The target is the antibiotic biosynthesis monooxygenase from Mycolicibacterium hodleri.

Target sequence: MSTMPGTAPITVINVFAVAAEHAENFQRMWTQCLEILRTATGFVDSHLHSSLDPTVRFRFVNVAHWDTEAHWHFAVNLPELVALIATVPYEQNPASYGVAAGWPPPNS

Starting minibinder: DDDEELEELWRLFIEFQKAFRRFVKKAVRRYLRSGDGEDSEEIRELLARVMKRYRRYLRRVARRFERALERRERRRRR

This is the structural model for those sequences.
Amino acid sequence: MSTMPGTAPITVINVFAVAAEHAENFQRMWTQCLEILRTATGFVDSHLHSSLDPTVRFRFVNVAHWDTEAHWHFAVNLPELVALIATVPYEQNPASYGVAAGWPPPNS
Amino acid sequence: DDDEELEELWRLFIEFQKAFRRFVKKAVRRYLRSGDGEDSEEIRELLARVMKRYRRYLRRVARRFERALERRERRRRR
């Protein structure tokens, strides 16, 4: 059940099970998505990580940072992005995270 | 009250965006399957109309949320 979002910065993580034969097409699609997202209000940065082990299930992991959860939600619902994602078969199950623990300890 | 109105607006946005994404996904996939025909043209025109109206809606909702969040932050300052 969705609740009203807070104003704290968030981390968005998305994992992709992409076969090797589709990896190049996937990266092209991701780059197109980035061109839309990087101009959106509240965008901080986004990095697509490629697996160094070719046998893993999740070939790509995207880690992105946004000023707030609301900014992220508005950006991923831009009509241009929704239409672009609809043209490809890659599963899109991103979620937002805050830091729960870490070293150095998270700031208060 | 502003906080109750904002929470309801957020709830409505979340539900509406789910429906919007489902609609666009189905429409685009049908367009890609149909090839070049009258059905393809009708789907494309419908998508353009829906996308234009949704873009306008999204801008209004985003602006309202940004103002409300700024007001909440100001109330927390001393």

All structures and binding outcomes described here were computed, and none was measured.

The first mutant combined Ile14Gln in the binder's first helix with Leu58His in its second. The starting design could not be placed reliably on the target, so neither old residue had contacts to assign. Predicted binding was far stronger, and this mutant became the current lead. Gln14 hydrogen-bonded to target His73, while His58 hydrogen-bonded to the backbone of target Phe74 and lay against Phe74, Asn77 and Leu78. Directional polar contacts may have helped define a pose, although neither change can be credited alone.

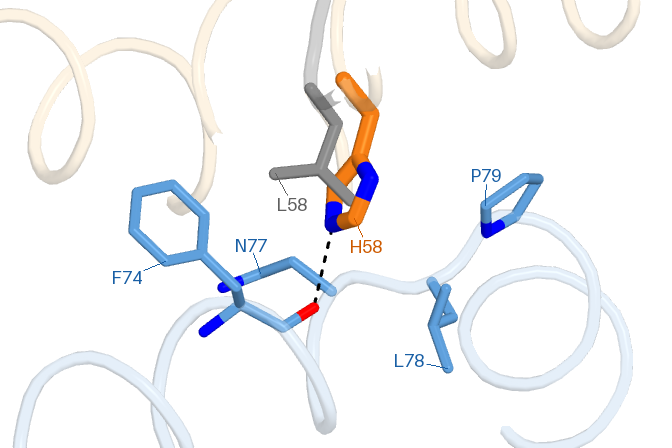
Leu58His beside target Phe74, Asn77, Leu78 and Pro79, with the old side chain gray, the new one orange and target residues blue. Throughout, dashed lines are the polar contacts of just the one model drawn; the text goes by what most predictions agree on, which may be fewer bonds.

Ala62Ile enlarged a second-helix residue that rested on target Phe74. The mutant ranked lower and was set aside. Isoleucine still touched only Phe74; the first helix gained contacts with target Met4, Pro79 and Ala83, while binder Phe65 lost target Pro5. A bulky, branched side chain here probably altered how the helices sat.

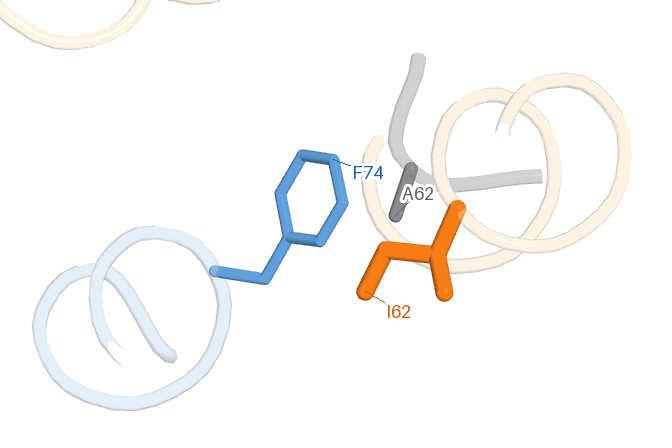
Ala62Ile next to target Phe74.

Further along that helix, Leu69Trp replaced a leucine that grazed target Met4, Pro5 and Ala70. The change was predicted to be deleterious. The tryptophan reached target Thr7, but binder Arg72 came away from target Met4, suggesting that accommodating the large ring cost more than it returned.

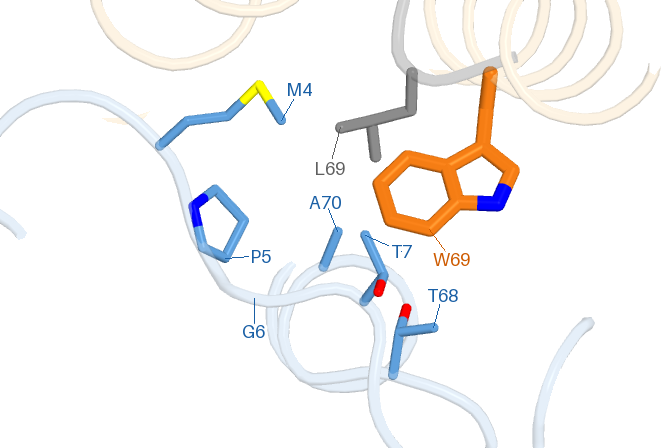
Leu69Trp among target Met4, Pro5, Thr7 and Ala70.

Glu66Phe put an aromatic ring in the second helix, where glutamate had made only glancing contact with target Thr41 and His71. It was predicted to strengthen binding and joined the current lead. The ring packed against target Ala70, His71 and Phe74, a largely nonpolar and aromatic patch that likely suits it better than a carboxylate. Binder Trp10, Phe13 and Phe20 also gained contacts, while Phe65 and Arg72 lost theirs with target Pro5 and Met4, respectively.

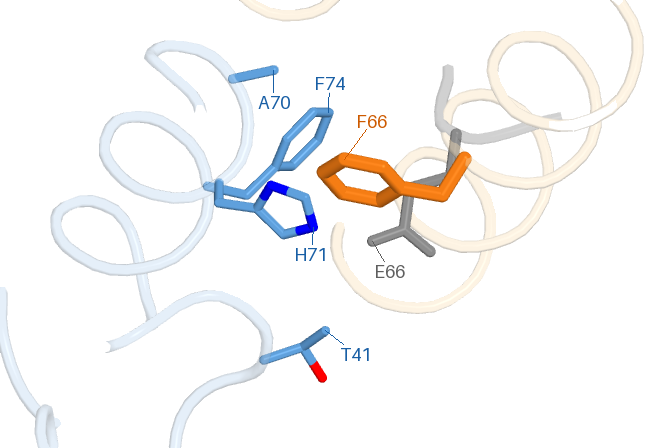
Glu66Phe with target Thr41, Ala70, His71 and Phe74.

In the first helix, Phe13Val removed a ring that lay against target His73, Phe74 and Asn77. Predicted binding was weaker. Valine kept only Phe74, binder Trp10 lost that same partner, and binder Arg21 lost its hydrogen bond to the backbone of target Val76. The smaller side chain apparently gave up contacts without supplying anything in their place.

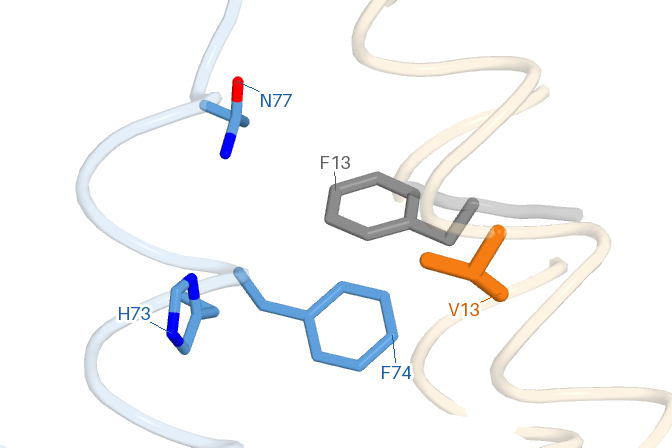
Phe13Val facing target His73, Phe74 and Asn77.

Leu6Lys introduced a charge early in the first helix, where leucine touched target Met4. This mutant ranked far lower. Lysine still reached Met4, and the only contact lost was a distant one, between binder Val24 and target Ala83. Methionine may prefer a nonpolar neighbour, but the contacts do not explain so large an effect.

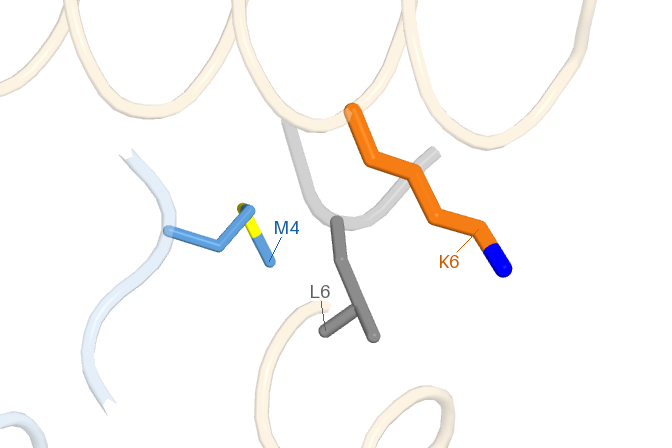
Leu6Lys beside target Met4.

Arg21Tyr replaced a first-helix arginine that hydrogen-bonded to target Asn77 and the Val76 backbone, and leaned on Val82. The change was predicted to weaken binding. Tyrosine retained Val82 but neither hydrogen bond. Although binder Gln17 picked up a bond to Asn77, binder Phe20 and Val24 lost packing across target Pro79, Val82 and Ala83, so arginine may help hold this stretch of helix in place.

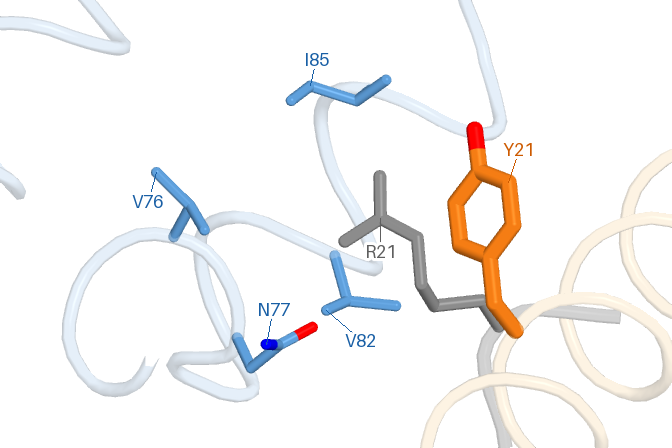
Arg21Tyr near target Val76, Asn77, Val82 and Ile85.

The next mutant paired Arg29Tyr with His58Asp. Arg29, in the first helix, only brushed target Ala86, whereas His58 bonded to the target's Phe74 backbone and packed against Phe74, Asn77 and Leu78. Predicted binding was far weaker, and the binder no longer had a dependable pose. I suspect the aspartate, which lacks both histidine's ring and its hydrogen-bond donor, but the two changes were not separated.

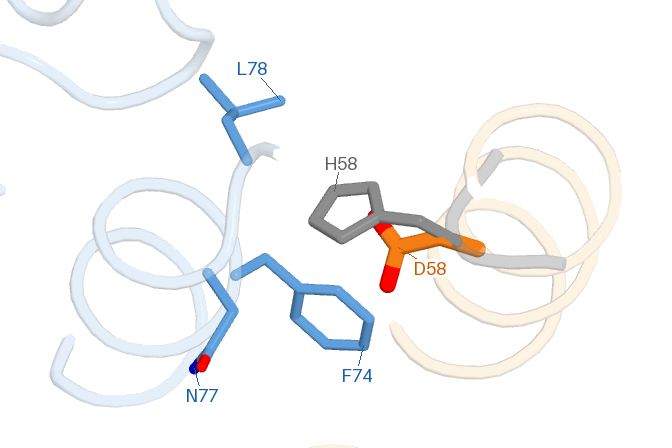
His58Asp with target Phe74, Asn77 and Leu78.

Trp10Leu changed a first-helix residue that hydrogen-bonded to the backbone of target Thr3 and touched Met4, Pro5, Ala70, His73 and Phe74. It was predicted to be strongly deleterious. Of those partners, leucine kept only Pro5. The indole seems to bridge the target's N-terminal loop and the helix bearing Phe74, a job for which leucine has neither the reach nor the NH group.

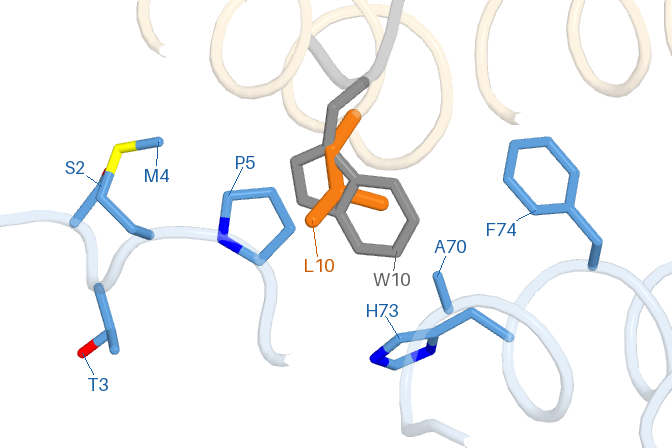
Trp10Leu amid target Thr3, Met4, Pro5, Ala70, His73 and Phe74.

Lys25Arg exchanged one positive residue for another at a first-helix position that skimmed target Ala86. The predicted effect was neutral, and lysine stayed. Arginine made the same marginal contact, as might be expected at the rim of an interface, though binder Arg21 lost its bond to target Val76.

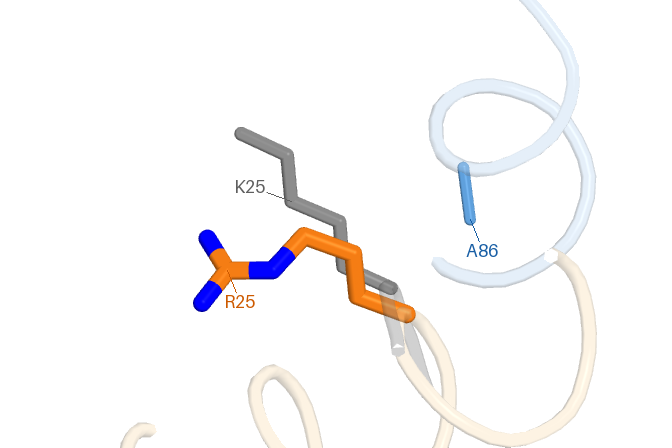
Lys25Arg near target Ala86.

Glu38Gly removed a second-helix side chain with no persistent target contact. The mutant ranked about level with the current lead and was not kept. Glycine made no lasting contact either, consistent with a position outside the interface.

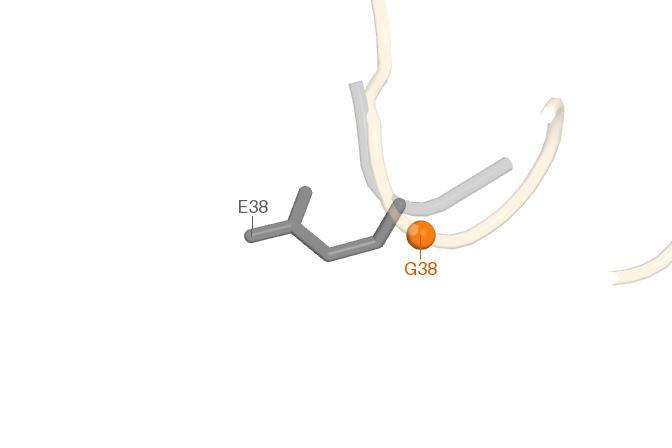
Glu38Gly, with no target residue close enough to be drawn.

Ala62Ser added a hydroxyl to the alanine resting on target Phe74. Predicted binding was essentially unchanged, so alanine remained. Serine preserved the contact, presumably because it is compact enough to fit where isoleucine had been awkward.

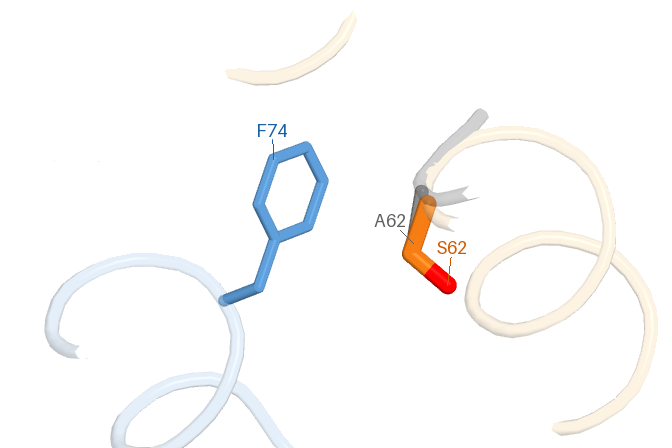
Ala62Ser against target Phe74.

Phe13Thr placed a small polar residue where the ring met target His73, Phe74 and Asn77. The change was predicted to be neutral and was not adopted. Like valine, threonine packed only against Phe74 and cost binder Trp10 its contact there, but it also hydrogen-bonded to His73, and binder Gln14 reached target Ser2. Since valine and threonine are similar in shape, the hydroxyl plausibly made up for the lost packing.

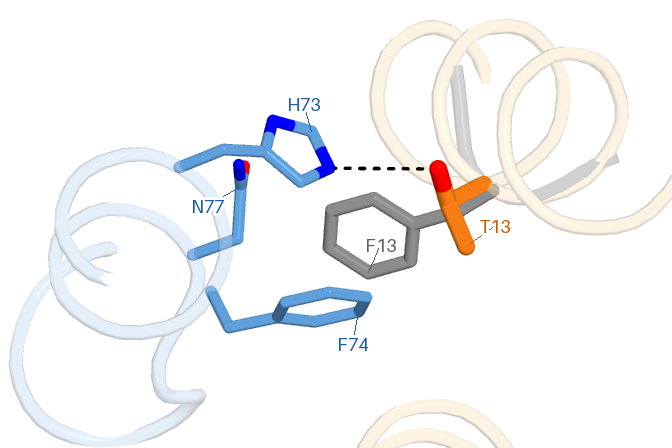
Phe13Thr facing target His73, Phe74 and Asn77.

Phe65His altered a second-helix ring lying among target Met4, Ala70 and Phe74. Predicted binding was much weaker. Histidine kept Met4 and Phe74 but lost Ala70. On the other helix, binder Trp10 lost its bond to target Thr3, and Phe13 and Phe20 lost target Asn77 and Pro79, respectively. A smaller, more polar ring probably fits this hydrophobic cluster poorly, with effects that spread along the interface.

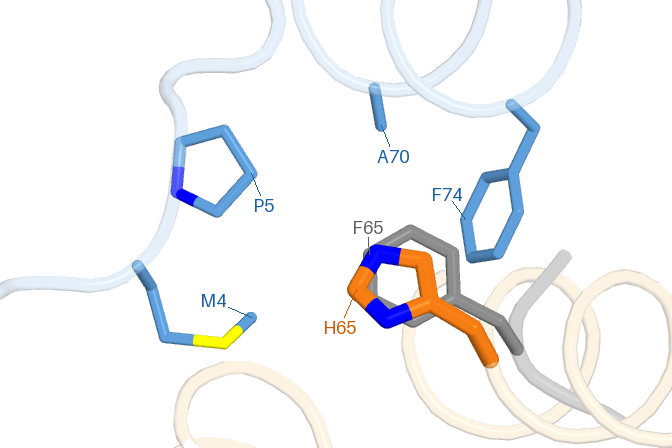
Phe65His among target Met4, Pro5, Ala70 and Phe74.

Gln17Ala shortened a first-helix side chain that packed against target Asn77. The mutant ranked higher and became the current lead. Alanine still touched Asn77, and binder Arg21 lost its bond to the target's Val76 backbone, so the contacts offer no clear explanation. Alanine's strong helix propensity, or having less side chain to immobilize, may have contributed.

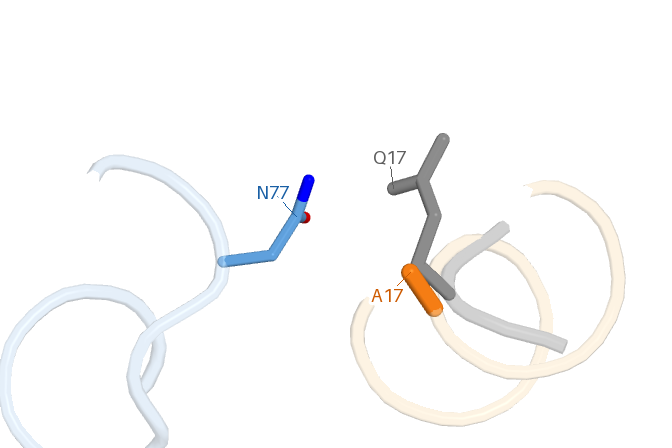
Gln17Ala beside target Asn77.

Ala62Pro put proline into the second helix, in place of the alanine against target Phe74. Predicted binding stayed about the same, and alanine was retained. Proline kept that contact and binder His58 gained target Pro79, while binder Trp10, Met51 and Val61 lost their links to target Thr3, Ala83 and Phe74, respectively. Proline usually strains a helix, but its compactness may have made it tolerable here.

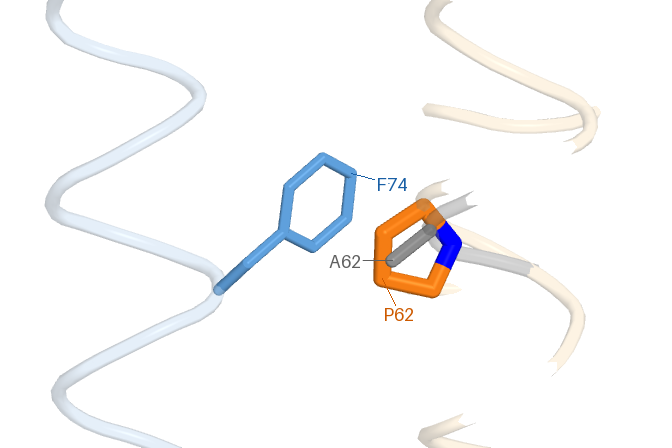
Ala62Pro next to target Phe74.

Glu7Arg and Phe16Gly were made together in the first helix, where Glu7 touched target Met4 and Phe16 had no consistent target partner. The pair was predicted to be neutral and was not carried forward. Arg7 still lay against Met4, Gly16 stayed out of contact, and binder Phe13 picked up target His73. Unless the changes offset each other, neither the charge at position 7 nor the ring at 16 seems to matter much.

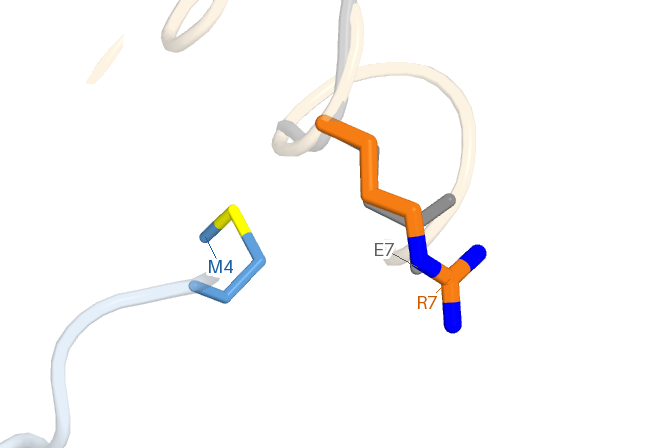
Glu7Arg beside target Met4.

The best design overall carried Ile14Gln, Gln17Ala, Leu58His and Glu66Phe. It ranked far higher than the start and had a confidently predicted interface.

Final sequence: DDDEELEELWRLFQEFAKAFRRFVKKAVRRYLRSGDGEDSEEIRELLARVMKRYRRYHRRVARRFFRALERRERRRRR

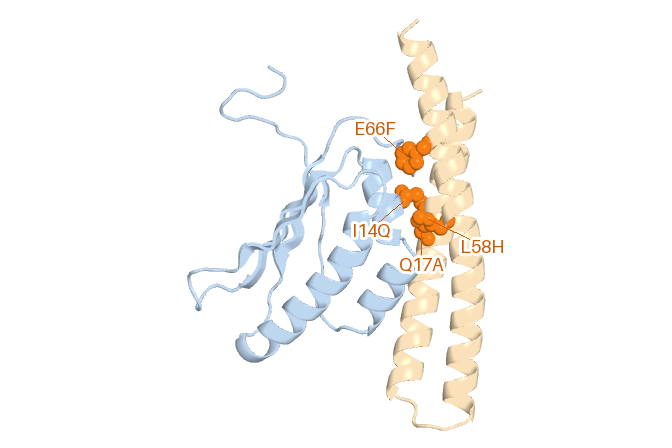
The whole final complex, with the target pale blue, the binder pale orange and the side chains that differ from the start as orange spheres.

The predictions favor a binder that surrounds target Phe74 and its neighbours with aromatic rings. Tryptophan at binder position 10 and phenylalanine at 65 link that patch to the target's loop around Met4, and phenylalanine at 66 extends the cover to target His71. Leucine is much preferred to lysine at position 6, and position 62 should stay compact. Position 13 accepts either phenylalanine or a hydrogen-bonding threonine, and alanine does better than glutamine at 17.

The favored polar contacts come from binder Arg21, bonded to target Asn77, and probably His58, bonded to the target's Phe74 backbone. His58 arrived together with Gln14, but only the histidine kept steady contacts in the final model. Binder Phe20, Val24, Val28, Met51, Tyr54 and Arg55 cover the target from Asn77 to Thr87, including a salt bridge from Arg55 to Glu80, although none of them was varied. The predictions argue against a bulky branched residue at 62, tryptophan at 69, valine at 13 and tyrosine at 21. They argue most strongly against lysine at 6, leucine at 10, histidine at 65, and aspartate at 58 combined with tyrosine at 29.